# Pairing a minibinder with the edge of a β-sheet

An exposed β-strand poses a chemical problem. Its backbone offers hydrogen bonds that almost any other strand could supply, so a selective partner must also match the greasy and charged side chains around it. Here that strand belongs to a Streptomyces protein of peptidase inhibitor family I36, and the partner is a 66-residue minibinder. All structures and binding changes described are computed, not measured in the lab.

Target sequence: MTGSKLKQRLTGAAGVLALTAGLGVAGTAPAQAAPKDCPYPYVCFYQGNGKTGQYKDVTSGYQSVGRSSSATSIYNSRNDDVVYVRYSDGLVVCAPPKKQLNLSRYPAKSITGVRISSSPKC

Starting binder: QQHFFPIAVHMNNNDDVVVYESEEALEEMRRALRSMSGRRRRKAKRILRRIAEAMGNEEMLAILDE

Predicted starting complex, target first:
């Protein structure tokens, strides 16, 4: 049987783009547990390991972010609502339910707003 | 561990470049860029290129160079 050979083929060939799977979870940091200090229904912003803000209201417009303008991650603890994070250059990042995102991938820009939407999908 | 996620895009009425994860992200990004005006497309490409470079996402970069 060739189980490990199949594994290596996927890893080697796919590593250029699709891979690395690492854990392969879609858009989340692999193997990270949900932060214990961000229970339902909050959306929480972090700078490193420190929470800088939290939000729970669905709104039609963006809410200001205060201390979260330089946040390095966000966790969306909601079950059926996405969150939009707006940046000063017009970038908007959408985080689906139960998703933790690494915001450090865009470190040159400030977060200017957050909006929880009743939509369950980005 | 490298973690790439496919990023789709659309532009809203305020010229915001909205990005999100999608199973068909690269095709959605290509369609979205094709539908944008020249000004909006240039803004979107600038923002998306910075993201693609930060992620090391060669497929996004290839679409942006189309």
């Amino acid at each position: 049987m060739t189980g490990s050979k199949l594994k290596q083929r996927l890893t080697g060939a796919a590593g250029v783009l699709a891979l690395t799977a690492g854990l392969g979870v879609a858009g989340t940091a692999p193997a990270q547990a949900a932060p214990k200090d961000c229970p339902y229904p909050y959306v929480c912003f972090y700078q490193g390991n420190g929470k800088t803000g939290q939000y729970k209201d669905v709104t039609s417009g963006y809410q200001s972010v205060g201390r979260s303008s330089s946040a390095t991650s966000i966790y969306n603890s909601r079950n059926d609502d996405v969150v939009y994070v707006r940046y000063s250059d017009g970038l908007v990042v959408c985080a689906p339910p139960k998703k933790q995102l690494n915001l450090s991938r865009y470190p040159a820009k400030s977060i200017t707003g957050v909006r929880i939407s009743s939509s369950p999908k980005c | 561990q490298q973690h790439f996620f496919p990023i789709a895009v659309h532009m809203n009425n305020n010229d915001d470049v909205v990005v999100y994860e999608s199973e068909e992200a690269l095709e959605e990004m290509r369609r979205a860029l094709r539908s944008m005006s020249g000004r909006r497309r240039r803004k979107a490409k600038r923002i998306l290129r910075r993201i693609a470079e930060a992620m090391g996402n060669e497929e996004m970069l290839a679409i942006l160079d189309e």

At the start, binder Val17 and Val19 form backbone hydrogen bonds with target Gly90, Val92 and Cys94. Binder Glu21 makes a salt bridge with target Lys99, and Ile47 and Ile51 of the binder's second helix cover target Leu91. Each variant is made from the best design so far.

## H10K, D15G and S35R

Does binding go up, go down or stay flat with H10K, D15G and S35R?

Down, the prediction says. Lys10, in the binder's first strand, gains a hydrogen bond to the backbone of target Cys122, but Gly15 loses a faint contact with target Gly90, and the binder shifts. Binder position 35 has no steady contact either way. Flexible glycine may unsettle the pairing strand, though its effect is not isolated.

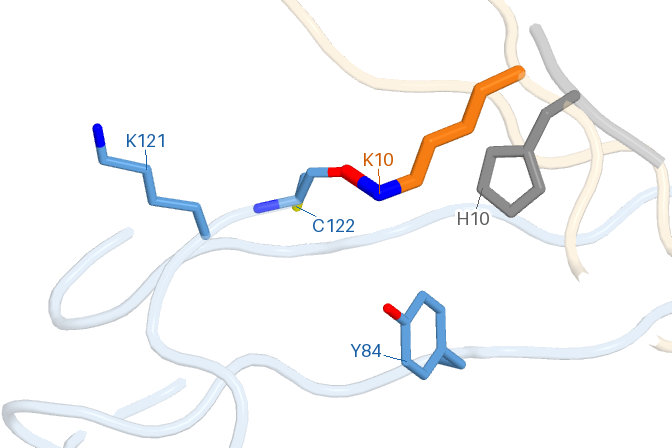
H10K, with the old side chain gray, the new one orange, and target Tyr84, Lys121 and Cys122 blue. These views use one predicted model apiece and draw its polar contacts as dashes; some don't hold up in repeat predictions, and the text doesn't count them.

## D16M

Should I be worried or hopeful about D16M?

Worried: binding is predicted to worsen sharply. Asp16, in the binder's pairing strand, rests against target Val92. Methionine keeps that contact and adds target Arg86 as the binder moves. A long, greasy side chain may suit this spot less than a short, polar one.

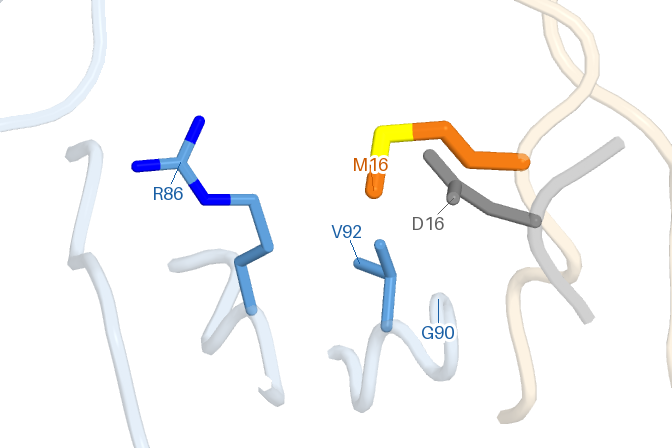
D16M with target Arg86, Gly90 and Val92.

## H3Y and P6I

Do H3Y and P6I tighten or loosen the modelled complex?

Neither: it fares about the same, and the pair is not kept. Binder His3 has a backbone hydrogen bond with target Arg105 that Tyr3 lacks, while loop position 6 stays without a lasting contact. The binder repositions, and that bond appears dispensable.

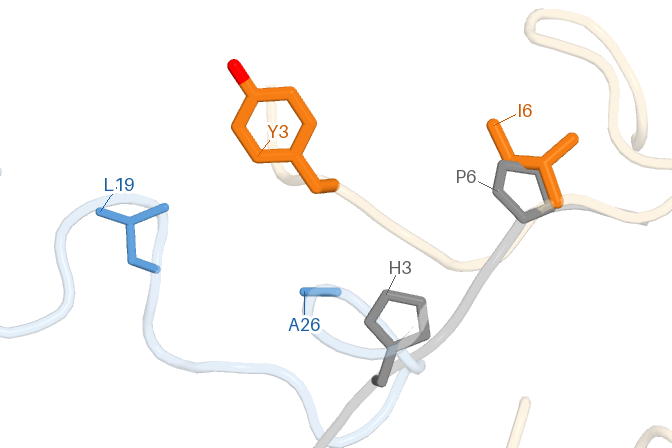
H3Y and P6I with target Leu19 and Ala26, the old binder overlaid on the new placement.

## I51M and E59I

Are I51M and E59I a gain or a loss for binding?

A large predicted loss, with no reliable placement of the binder. Its Ile51 normally sits against target Leu91 and Tyr106, while Glu59, in its third helix, has no steady partner. Flexible methionine may fill that hydrophobic patch less well than isoleucine, but either mutation could be responsible.

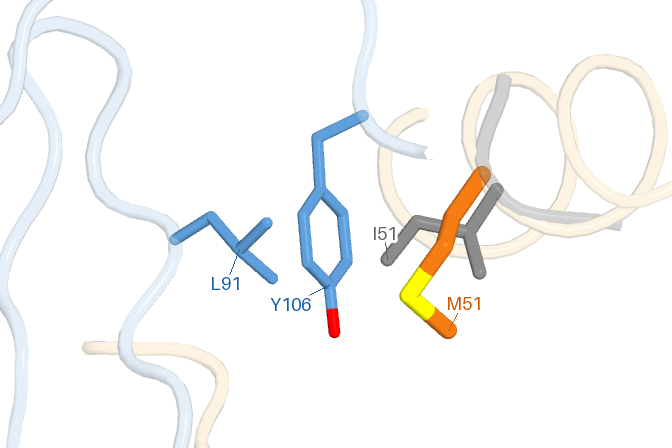
I51M with target Leu91 and Tyr106.

## Y20P, E21N and K43R

Is binding lower or higher after Y20P, E21N and K43R?

Much lower, as computed, and the binder's position becomes uncertain. Beforehand, binder Tyr20 touches target Cys122, Glu21 pairs with target Lys99, and Lys43 grazes target Asp89 and Gly90. Proline tends to break strands and asparagine lacks the charge for a salt bridge, making both plausible causes.

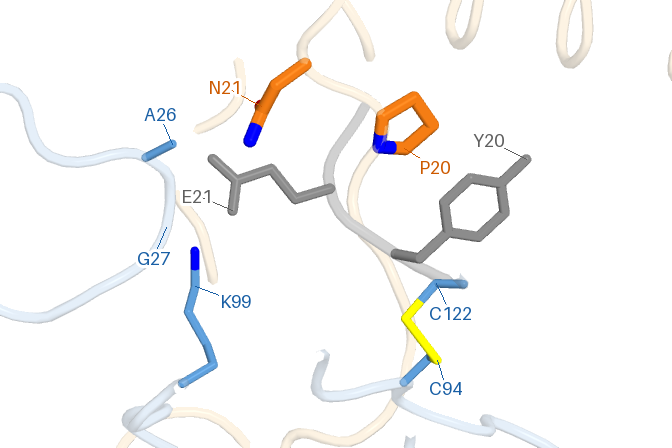
E21N and Y20P, overlaid on the earlier placement, with target residues including Cys94, Lys99 and Cys122.

## A54R and N57S

Could A54R and N57S weaken the interaction, or strengthen it?

They are expected to strengthen it, and both are carried forward. Ala54, in the binder's second helix, only brushes target Arg105. Arginine lies against that residue and hydrogen-bonds to the backbone of target Ser104 and Tyr106. Its reach and hydrogen-bond donors probably explain the gain, since binder loop position 57 has no steady contact, though the two mutations come together.

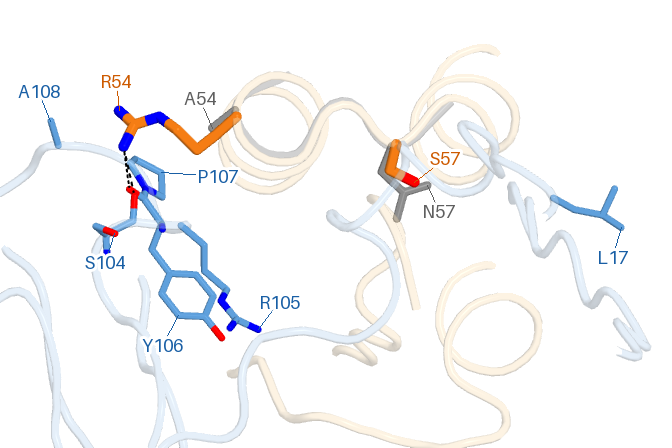
A54R and N57S with target residues including Ser104, Arg105 and Tyr106.

## Q1V, Q2E and E21K

Up, down or flat: what do Q1V, Q2E and E21K do to binding?

Far down in the prediction, which finds no dependable arrangement. The binder's first two residues have no steady contacts to lose, but its Glu21 now pairs with target Lys99 and Arg105. Lysine there would face two positive charges, so repulsion is a likely cause.

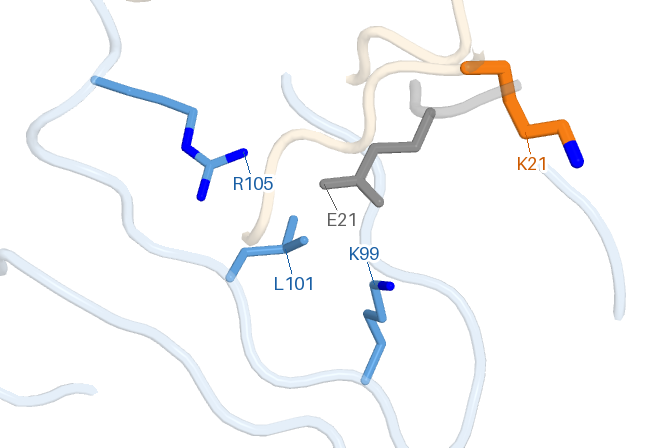
E21K, overlaid on the earlier placement, with target Lys99, Leu101 and Arg105.

## V18L and I47L

Are V18L and I47L cause for worry or for hope?

Worry, as predicted binding falls steeply. Binder Leu18 touches target Tyr84 and Val92 just as valine does, and binder Leu47 keeps target Leu91 while adding Asp89. These contacts do not explain the loss. The binder shifts, perhaps because leucine lacks the β-branched shape of the originals.

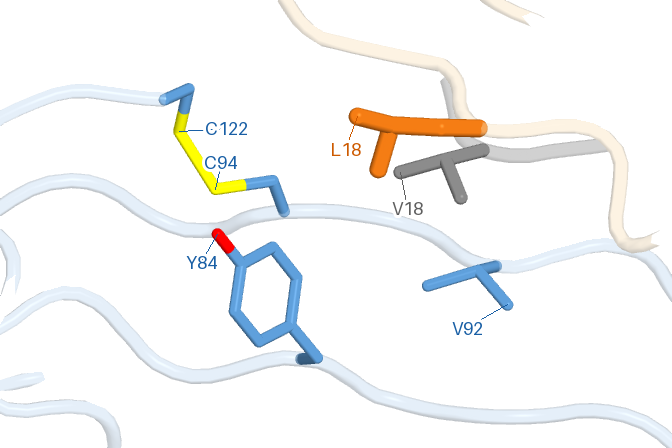
V18L with target Tyr84, Val92, Cys94 and Cys122, the old binder overlaid on the new placement.

## P6A

Does P6A tighten or loosen the modelled complex?

It loosens it. Neither residue at this binder loop position holds a target contact, so contacts give no explanation. The binder moves, and the loop's shape may matter, although the earlier variant containing P6I loses the proline at no net cost.

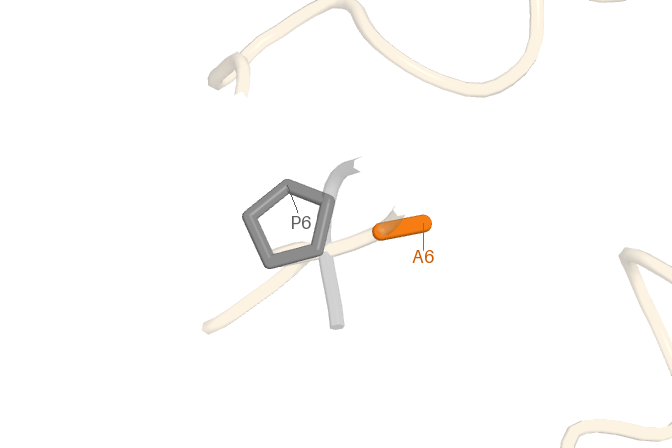
P6A, the old binder overlaid on the new placement, with no target residue near enough to draw.

## Y20S and I47T

Would you call Y20S with I47T a gain or a loss?

A large computed loss, leaving no trustworthy binding position. In the best design so far, binder Tyr20 covers target Cys122 and binder Ile47 covers target Leu91. Smaller, polar replacements probably bury less surface at both places.

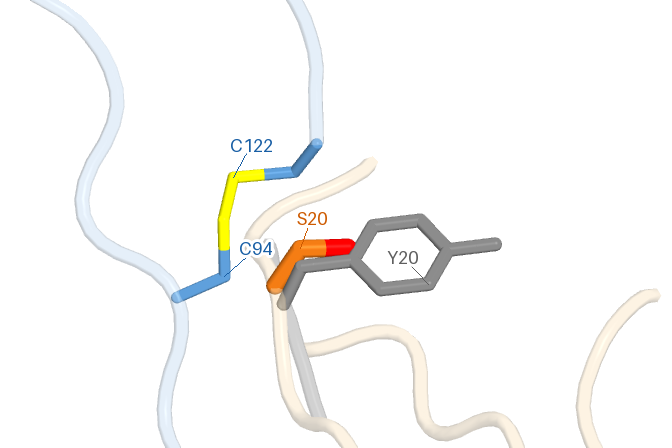
Y20S, overlaid on the earlier placement, with target Cys94 and Cys122.

## D15G and R54A

Is binding lower or higher after D15G and R54A?

It is predicted to be far lower. Binder Ala54 gives up the hydrogen bonds to target Ser104 and Tyr106 and scarcely reaches Arg105. Binder Gly15 again loses its light touch on target Gly90, and the complex rearranges. The drop supports a role for the arginine, though glycine may add to it.

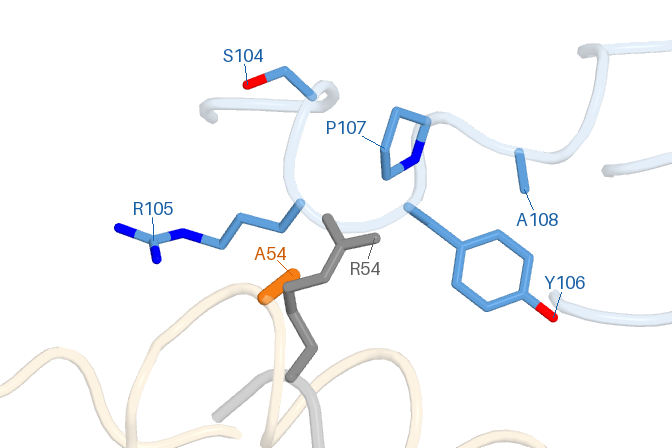
R54A with target Ser104 through Ala108.

## H10R

Could H10R weaken the interaction, or strengthen it?

It is predicted to strengthen it, and the mutation is kept. Binder His10 only grazes target Cys122. As the binder resettles, arginine hydrogen-bonds to that residue's backbone and to target Tyr84. Its broad guanidinium group may help by bridging two partners, where lysine in the earlier variant reaches only one.

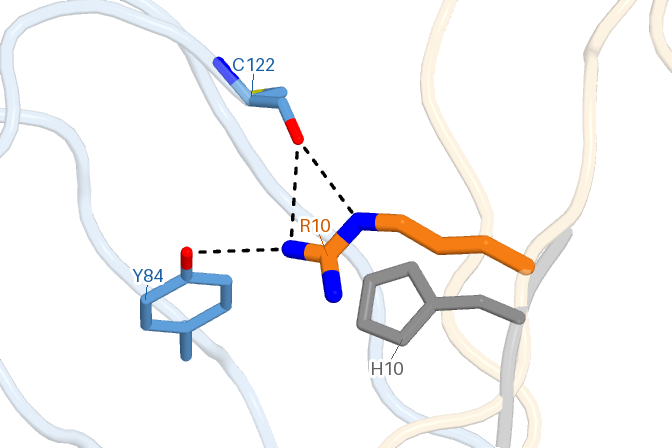
H10R with target Tyr84 and Cys122.

## N12D, D16N and G38S

Is binding up, down or flat with N12D, D16N and G38S?

Up, as modelled, and all three are carried forward. Binder Asp12 gains a light touch on target Val92, binder Asn16 keeps its contact there, and position 38 still has no steady partner. The binder also shifts, bringing its Val18 against target Tyr84. Better seating may explain the gain, but no single mutation can be credited.

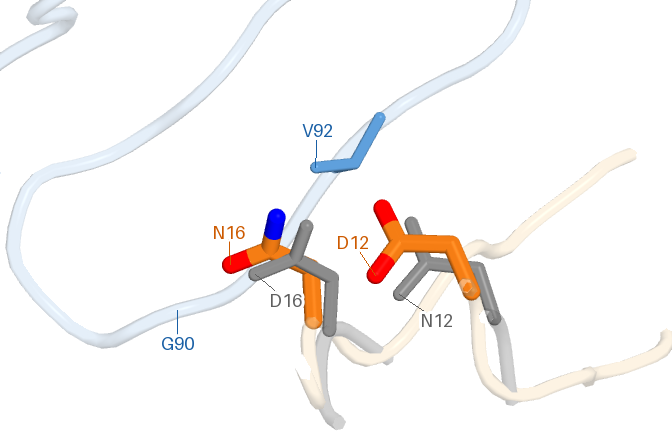
D16N and N12D with target Gly90 and Val92.

## R10P and R54A

Should R10P and R54A worry me or encourage me?

They should worry you: predicted binding is much worse, with no convincing placement. The mutations remove the binder side chains that reach target Tyr84 and Cys122 on one flank and Ser104 and Arg105 on the other. Proline may also distort the binder's first strand.

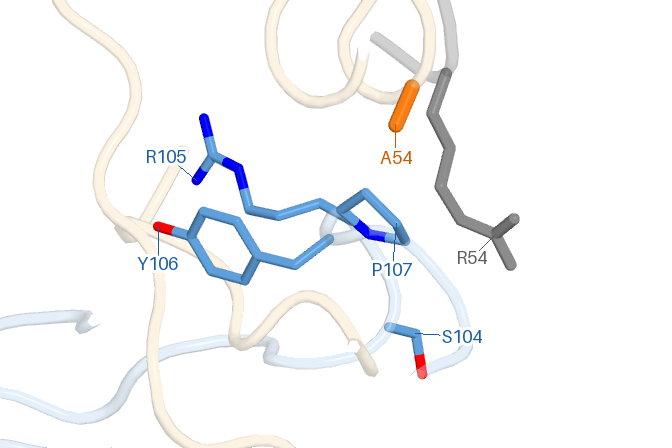
R54A, overlaid on the earlier placement, with target Ser104 through Pro107.

## R10Y, V18I and Y20L

Do R10Y, V18I and Y20L tighten or loosen the computed complex?

They loosen it greatly. Binder Ile18 and Leu20 keep their predecessors' partners, but Tyr10 loses the hydrogen bonds to target Tyr84 and Cys122. The salt bridge from binder Glu21 to target Lys99 also goes. These polar losses may outweigh a new contact between binder Phe4 and target Arg105.

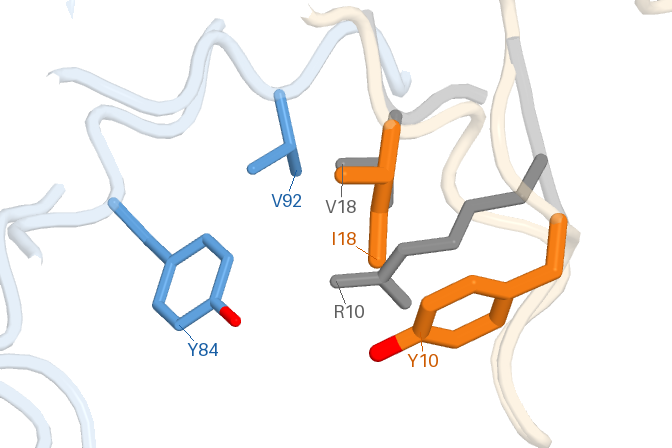
V18I and R10Y with target Tyr84 and Val92, the old binder overlaid on the new placement.

## N16Q and E21W

Do N16Q and E21W amount to a gain or a loss?

A heavy predicted loss, and the binder cannot be placed with assurance. Tryptophan cannot replace binder Glu21 in the salt bridge with target Lys99. Glutamine lengthens the side chain beside target Val92, which may also hurt, as the longer methionine does.

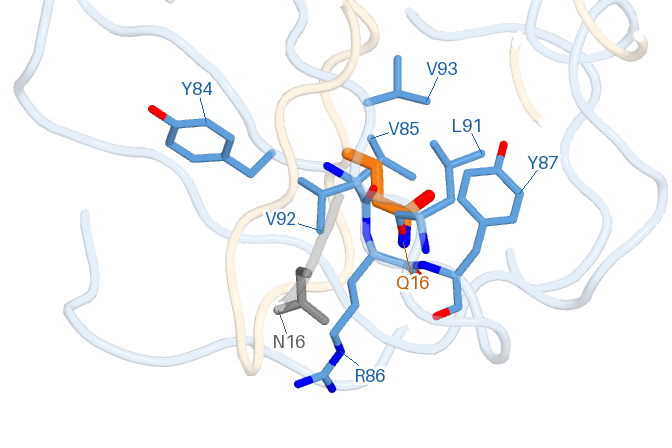
N16Q, overlaid on the earlier placement, with target residues including Tyr84, Arg86 and Val92.

## The resulting design

The best design overall carries H10R, N12D, D16N, G38S, A54R and N57S. It is predicted to bind far better than the start, with a confidently modelled interface.

Final binder: QQHFFPIAVRMDNNDNVVVYESEEALEEMRRALRSMSSRRRRKAKRILRRIAERMGSEEMLAILDE

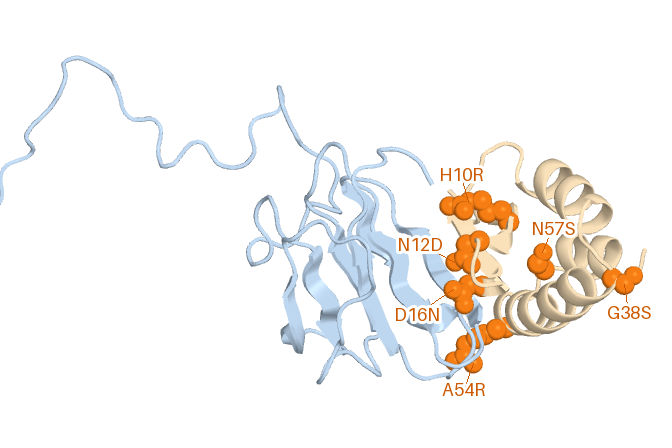
The final complex, with the target pale blue, the binder pale orange and side chains that differ from the start as orange spheres.

## What does this target want from a binder?

The predictions favor a paired strand supported on both flanks. Binder Val17 and Val19 supply the backbone bonds, while Val18, Val19, Tyr20, Ile47 and Ile51 cover a largely hydrophobic surface that includes target Tyr84, Leu91, Val92, Tyr106 and Cys122.

Around that core, they favor arginine at binder positions 10 and 54, long enough to reach the target's backbone, along with a short polar residue at 16 and a negative charge at 21, facing target Lys99. Binder Arg50 adds a salt bridge with target Asp89, though no variant tests it.

They disfavor proline or glycine substitutions in the binder's strands, longer side chains at 16, loss of the acid at 21, and reshaping of the hydrophobic contacts, even by similar residues. Most of these cautions come from combined mutations, so the share of each position remains an inference.